The target is a bacterial DUF3303 family protein.

Target sequence: MRFLMHISLPVQKFNEAVRDGTAGQKMNRILDDARPEAAYFCAKDGKRGGYLVVNLTDASEMPRYAEPWFLHFDATVEFMPAMTPQDLQRAGLDQIAQRWA

Starting nanobody, numbered sequentially along its chain: QVQLVESGGGSVQAGGSLRLSCVASGDISNIFVMGWFRQAPGKEREGVAALVIESGRTYYADSVKGRFTVSLDNAKNTVYLQMNSLKPEDTALYYCAAMEWYAGNYLIPEDYDYWGQGTQVTVSA

Structure prediction before any mutation:
């Protein structure tokens, strides 16, 4: 199952990692372990962060993807189930709507 | 700056073996991945093998998988490419390269920051 991960990095904690020179190493380790389908870094709500697309087959895999961000950066991590256009097509929206008409 | 120096190239008959070495020096503390690339005459540079320094994880092009092994001696800042069961199509100029960041594919030459000058490998039929 595909998930969109939203990572938000506290400003002070990330500044500490930049100043002590460890931010790049930490991010490299996390990304190489996770090997996300896609990764985009951007600022949101005045904080550094990003979005990763990951595939989980079981809920017990969530700590593998989230804990490194928690432990290295005290980050906030959100998991959002995601659909491709093909997934949405297979959902049968018109049949669902008919049942709730 | 990072300097990469390859060695161990030469001529060998098909079925033979060679071991290439790449010594890294200079500002190497930020190097995340070391890679081996090759370029045959008239062709574009292609990825051969890569190694993630910290984890030791390795990646190989399909054309060399099972025949080539990349390894690291951290104490000597040296990456090796052991090439076994060599074929004439392995004839190329072999380059060592290094990059500082994660990539989805470590066999893409455009993602690498530092390059050696190359060592020639020639495999005769």
């Amino acid at each position: 199952m595909r998930f969109l991960m939203h990572i938000s990095l506290p400003v002070q904690k990330f500044n500490e990692a930049v100043r002590d020179g460890t931010a790049g190493q930490k991010m490299n380790r996390i990304l190489d372990d996770a090997r996300p389908e896609a990764a985009y870094f951007c600022a949101k709500d005045g904080k550094r962060g990003g979005y990763l697309v990951v595939n989980l087959t079981d809920a017990s895999e969530m700590p593998r993807y989230a804990e490194p961000w928690f432990l290295h950066f005290d980050a906030t991590v959100e998991f959002m189930p995601a659909m491709t256009p093909q997934d949405l097509q297979r959902a049968g929206l018109d049949q669902i709507a008919q049942r709730w008409a | 700056q990072v300097q990469l120096v390859e060695s161990g190239g030469g001529s060998v008959q098909a079925g033979g073996s060679l071991r290439l070495s790449c010594v890294a020096s200079g500002d190497i503390s930020n190097i995340f991945v070391m890679g081996w690339f090759r370029q045959a005459p008239g062709k574009e540079r292609e990825g051969v093998a890569a190694l993630v320094i910290e984890s030791g994880r390795t990646y190989y092009a399909d054309s060399v998988k099972g025949r080539f092994t990349v390894s690291l001696d951290n104490a000597k800042n040296t990456v090796y490419l052991q090439m076994n069961s060599l074929k004439p199509e392995d004839t190329a100029l072999y380059y060592c390269a290094a990059m500082e960041w994660y990539a989805g594919n470590y066999l893409i030459p455009e993602d690498y920051d530092y390059w050696g000058q190359g060592t020639q490998v020639t495999v005769s039929a």

Every structure and outcome here is computed, and none is measured.

## Variant 1

Problem: Binder E54 forms a salt bridge with target R29, and the backbone of binder G104 hydrogen-bonds to target R35. What does E54Y/G104Q do to binding?

Solution: It enhances predicted binding and becomes the running best. Y54 lies against R29 and bonds to its backbone, while Q104 adds a bond to the target's P36 backbone. Binder F32 gains contact with R29, and binder Y59 loses its hold on R35. The new hydrogen bonds may outweigh the losses, though neither substitution is isolated here.

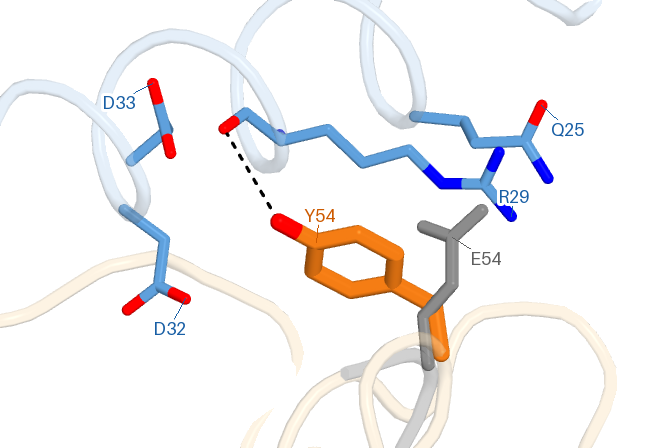
E54Y beside target Q25, R29, D32 and D33, with the old side chain gray, the new one orange and target residues blue. Only one of the repeated predictions is pictured each time, with dashes for its possible hydrogen bonds; the description keeps to bonds found in a majority of the models.

## Variant 2

Problem: Binder F32 rests on target N28, R29 and D32, and binder Y106 hydrogen-bonds to D32. What is the verdict on F32W/Y106F?

Solution: Strongly detrimental in the prediction, with no reliable placement on the target. Tryptophan may crowd the target helix, and phenylalanine lacks tyrosine's bonding hydroxyl; either could be responsible.

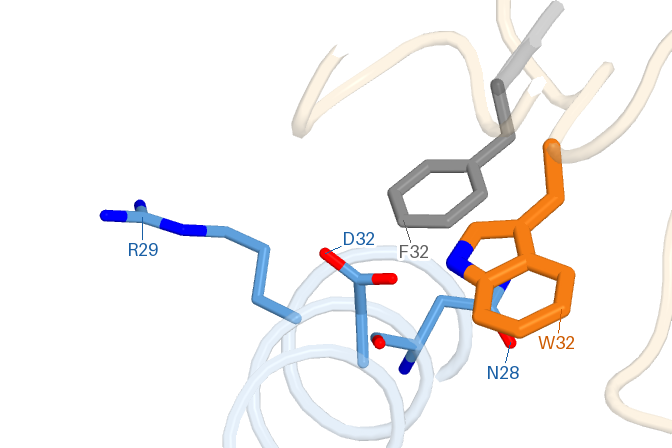
F32W beside target N28, R29 and D32.

## Variant 3

Problem: Binder Y54 holds target R29, binder Y59 grazes target D32 and R35, and binder Y102 covers target L31, D32 and R35. Is binding up, down or flat after Y54L/Y59F/Y102H?

Solution: Predicted binding is far down, and the complex is too uncertain to read. Shrinking two contacting tyrosines plausibly costs packing, but the three effects cannot be separated.

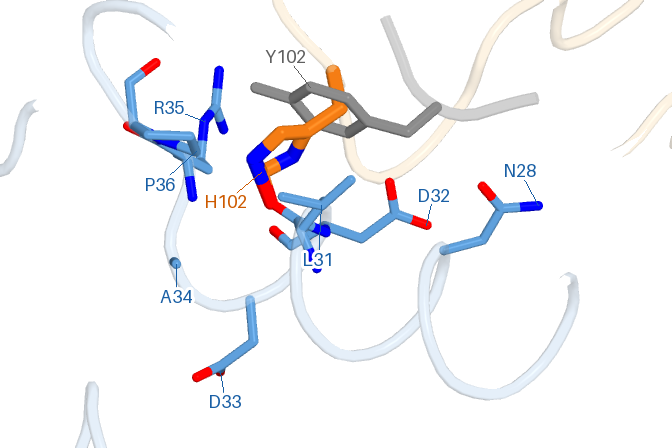
Y102H among target N28, L31, D32, R35 and P36.

## Variant 4

Problem: Binder Y102 covers target L31, D32 and R35, while binder Y106 bonds to D32. Does Y102F/Y106K give the target a stronger partner than the running best?

Solution: No, a much weaker one is predicted. K106 forms a salt bridge with D32, and F102 packs against target N28, L31 and D32 but leaves R35. Binder Q104 loses its backbone bond to R35, and binder F32 and W101 lose some packing. The new charge pair apparently cannot repay this wider loosening.

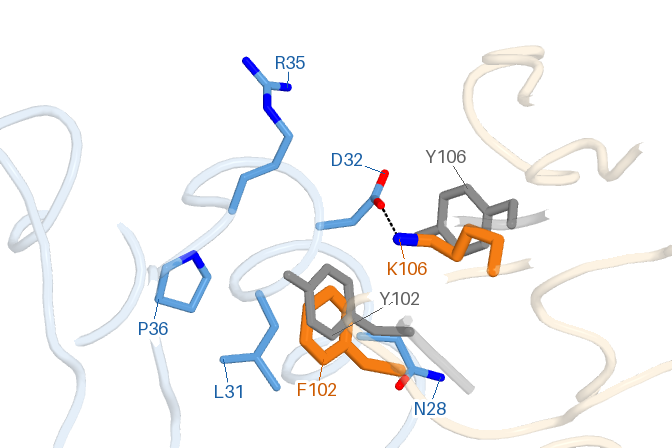
Y102F/Y106K beside target N28, L31, D32, R35 and P36.

## Variant 5

Problem: Binder F32, in CDR1, lies along the target helix at N28, R29 and D32. How does F32Q affect binding?

Solution: It severely impairs modelled binding, leaving no trustworthy bound arrangement. Even polar residues expose carbon atoms, and this stretch of helix probably prefers a nonpolar cover to a flexible amide.

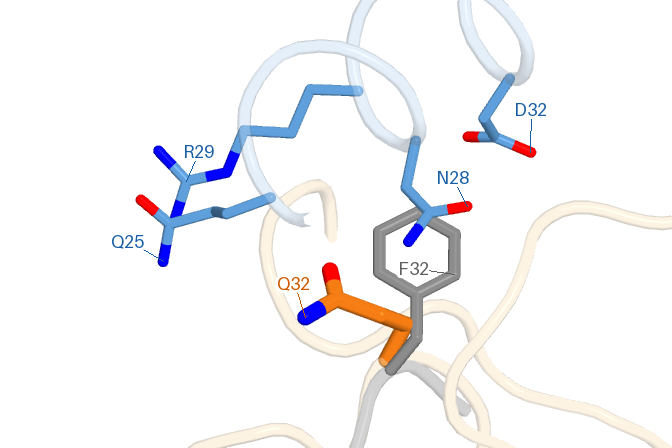
F32Q beside target Q25, N28, R29 and D32.

## Variant 6

Problem: In CDR3, binder W101 touches target G24 and N28, and binder Y102 covers target L31, D32 and R35. Your verdict on W101R/Y102L?

Solution: Highly detrimental, by prediction, and the nanobody finds no convincing position. Removing two neighboring aromatics may cost too much packing, though one substitution could account for it all.

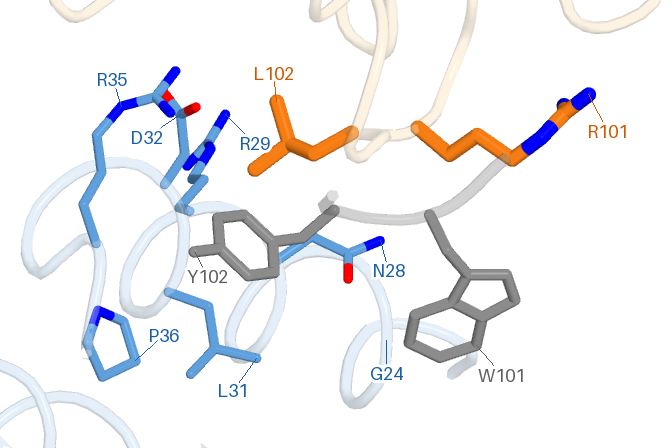
W101R/Y102L near target G24, N28, L31, D32 and R35.

## Variant 7

Problem: Binder F32 and Y102 both press against target D32, and binder Y106 hydrogen-bonds to it. Up, down or flat after F32M/Y102F/Y106N?

Solution: Computed binding is sharply down, with no dependable contacts to inspect. Altering three partners of D32 together may disrupt the fit around it.

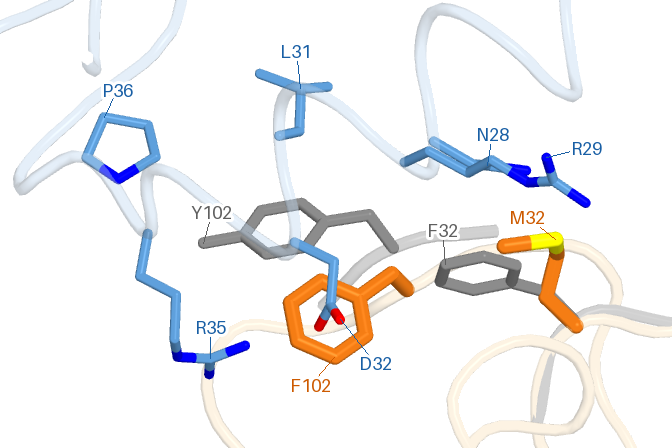
F32M and Y102F, overlaid on the earlier design's pose, near target N28, R29, L31, D32 and R35.

## Variant 8

Problem: Binder F32 meets target N28, R29 and D32; binder Y102 meets target L31, D32 and R35; binder M99 makes no consistent contact. Would F32L/M99L/Y102F make a stronger partner?

Solution: Yes, a stronger one is predicted, and it becomes the running best. L32 keeps the same neighbors, F102 also reaches target P36, and L99 still lacks a steady contact. Binder Y54 gains hydrogen bonds to D32 and the target's D33 backbone, and binder S29 gains one to target Q25, while binder W101 loses its packing. Trimmer nonpolar side chains may let the loops settle better, but no single substitution can claim the gain.

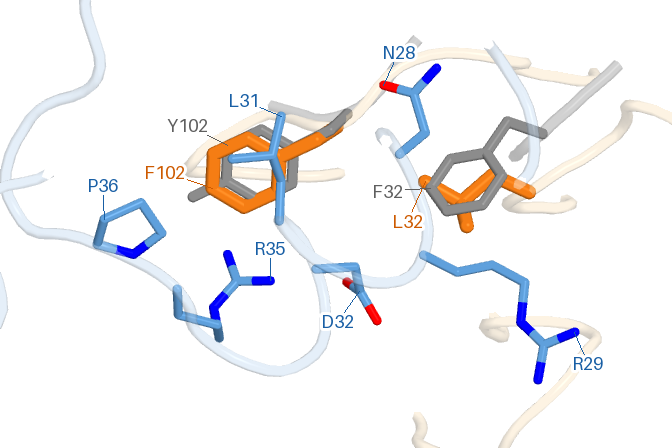
F32L and Y102F beside target N28, R29, L31, D32, R35 and P36.

## Variant 9

Problem: Binder Y54, in CDR2, hydrogen-bonds to target D32 and to the target backbone at R29 and D33. What does Y54E do?

Solution: It impairs predicted binding. Glutamate restores the salt bridge with R29 but gives up those bonds. Spanning several helix residues seems worth more than one charge pair.

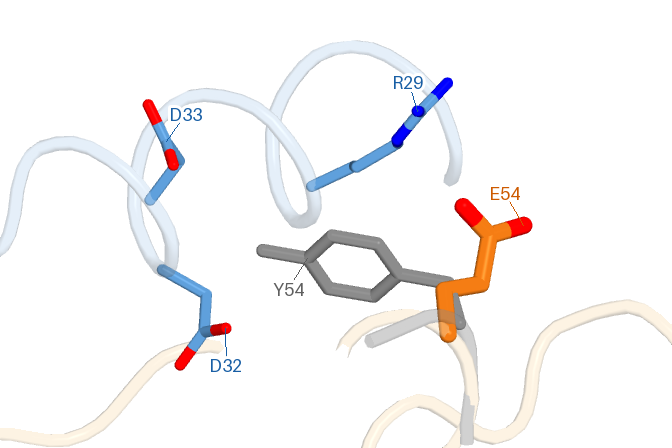
Y54E beside target R29, D32 and D33.

## Variant 10

Problem: Binder S29 bonds through its backbone to target Q25. How would you judge S29G?

Solution: About neutral in the prediction, so the running best keeps serine. Glycine makes the same backbone bond, suggesting that the side chain contributes little.

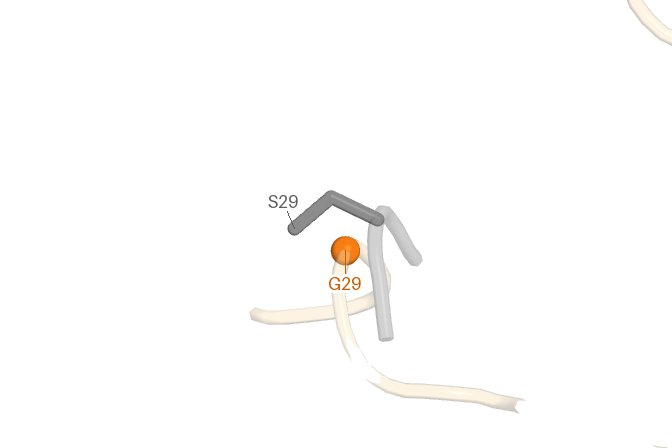
S29G, with no target residue near enough to draw.

## Variant 11

Problem: Binder Q104 bonds to target R35 and P36, and binder Y106 bonds to and leans on target D32. Does binding rise, fall or hold after Q104P/Y106K?

Solution: It is predicted to fall steeply, and no credible complex emerges. Proline lacks a backbone NH and constrains the loop, while lysine removes a ring from beside D32. Either might unseat CDR3.

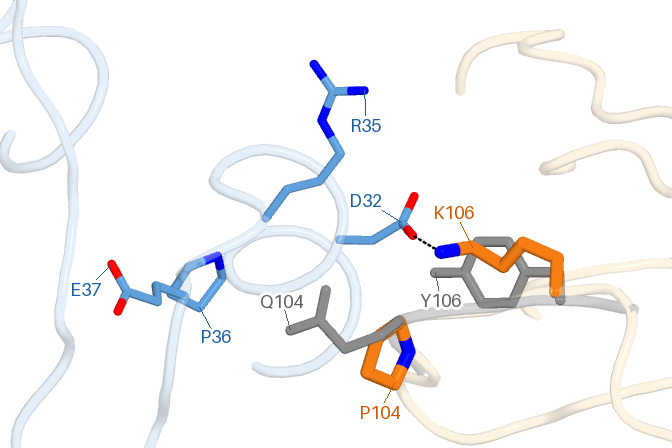
Q104P/Y106K beside target D32, R35, P36 and E37.

## Variant 12

Problem: Binder Y54 bonds to target R29, D32 and D33. Binder F102 bonds to target N28 and covers target L31, D32, R35 and P36. Does Y54F/F102I yield a stronger partner?

Solution: No, a far weaker one, as modelled. F54 retains only packing against R29, I102 keeps only L31 and D32, and binder Q104 loses its P36 bond. The missing hydroxyl and the missing ring could both contribute.

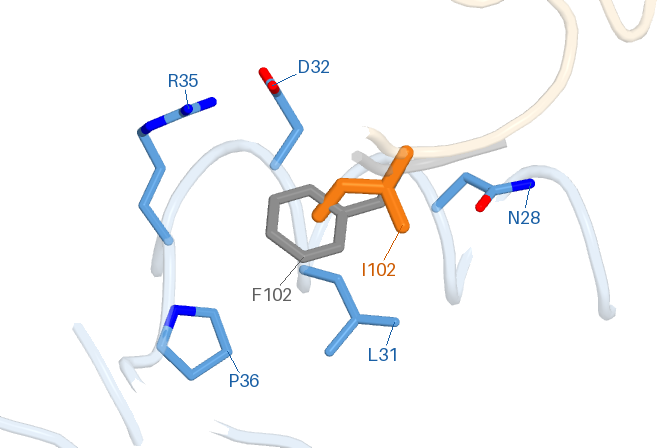
F102I beside target N28, L31, D32, R35 and P36.

## Variant 13

Problem: Binder N30 only brushes target G21 and Q25, as binder N105 does target R35. What happens to binding with N30L/N105L?

Solution: It is predicted to weaken. Both leucines remain at the fringe, and binder W101 even regains packing against target N28. The contacts do not explain this result.

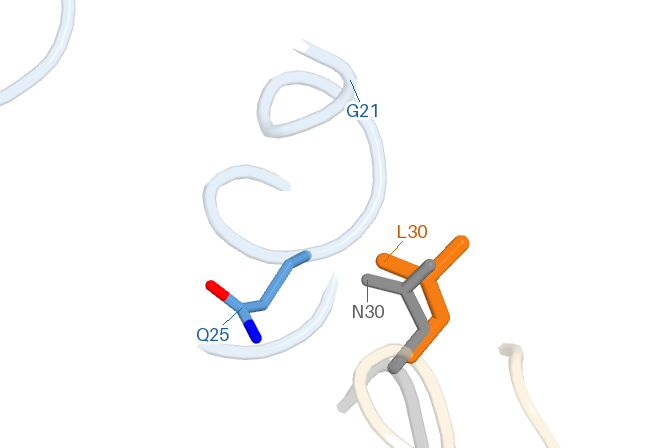
N30L near target G21 and Q25.

## Variant 14

Problem: Binder Y54 bonds to target R29, D32 and D33, binder E100 to target N28, and binder Q104 to target R35 and P36. What is the verdict on Y54E/E100H/Q104G?

Solution: Very detrimental to computed binding, with the nanobody's placement unresolved. Y54E already hurts alone, and removing glutamine's side chain may add to the loss. The share of E100H is unknown.

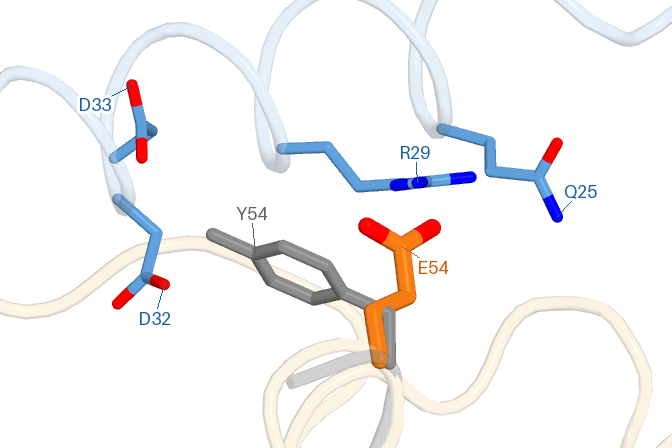
Y54E, overlaid on the earlier design's pose, beside target Q25, R29, D32 and D33.

## Variant 15

Problem: Besides making three hydrogen bonds, binder Y54 rests against target R29 and D32. Is binding up, down or flat after Y54I?

Solution: Far down, in the prediction. I54 merely touches R29, and binder L32 loses contact with that arginine. Nonpolar bulk seems a poor replacement for tyrosine's reach and hydrogen bonding.

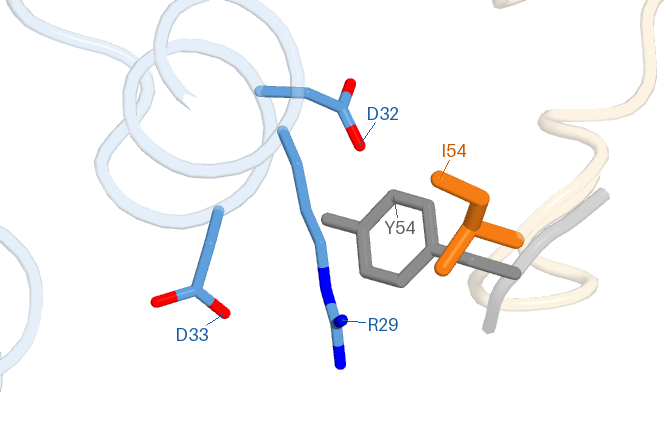
Y54I beside target R29, D32 and D33.

## Variant 16

Problem: Binder W101 now only skims target N28. Does W101T offer the target a stronger partner?

Solution: Yes, the modelled partner is stronger and becomes the running best. T101 sits against N28. A compact side chain probably fits beside the helix more easily than a bulky, little-used indole.

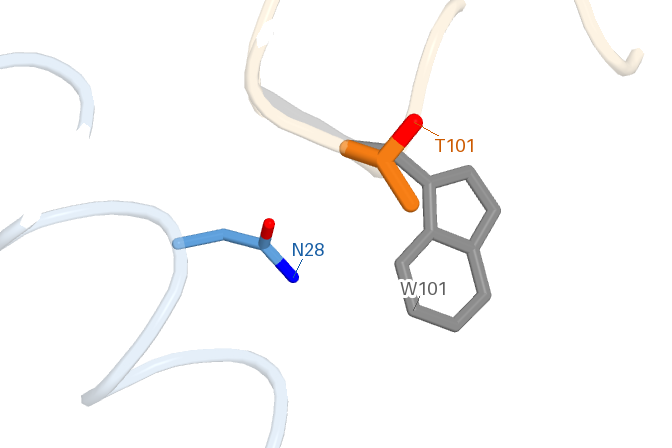
W101T beside target N28.

## Variant 17

Problem: Binder L32 nestles against target N28 and D32. What does L32Y do to binding?

Solution: It greatly impairs predicted binding. Tyrosine adds hydrogen bonds to D32 and the N28 backbone, but binder Y54 loses its hold on D32, and binder S29 loses its bond to target Q25. The longer, polar side chain appears to displace better interactions than it supplies.

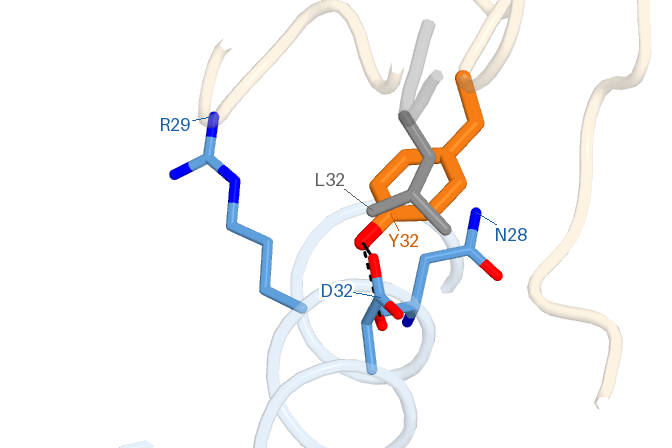
L32Y beside target N28, R29 and D32.

## What this target wants

The overall best is variant 16, carrying F32L/E54Y/M99L/W101T/Y102F/G104Q. Its predicted binding is far better than that of the starting design, and its interface is modelled with moderate confidence.

Final sequence: QVQLVESGGGSVQAGGSLRLSCVASGDISNILVMGWFRQAPGKEREGVAALVIYSGRTYYADSVKGRFTVSLDNAKNTVYLQMNSLKPEDTALYYCAALETFAQNYLIPEDYDYWGQGTQVTVSA

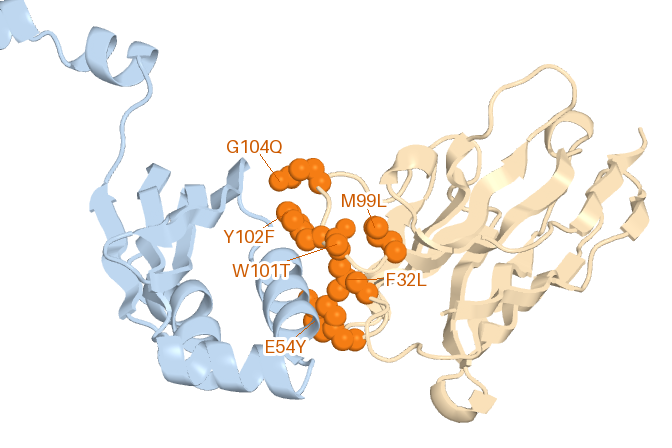
The final complex, with the target pale blue, the binder pale orange and side chains that differ from the start as orange spheres.

The predictions favor a binder that covers the target helix from Q25 to D33, surrounds D32 and reaches the loop at R35 and P36. Binder Y54, R57 and Y106 supply polar partners for D32. The evidence is clearest for tyrosine at 54, where glutamate does worse and isoleucine far worse. R57 is never varied, and Y106 is replaced only in combinations, all unfavorable.

For packing, they favor a moderately sized nonpolar residue at binder position 32, threonine over tryptophan at 101, and apparently phenylalanine or tyrosine at 102. The binder's backbone matters too: S29 bonds to target Q25, E100 and F102 to target N28, and A103 and Q104 to target R35, with the glutamine side chain reaching target P36.

They disfavor glutamine or tyrosine at binder position 32 and, less certainly because other substitutions accompany them, aliphatic residues at 102, proline at 104 and lysine at 106. A new hydrogen bond or salt bridge should be weighed against the contacts it displaces.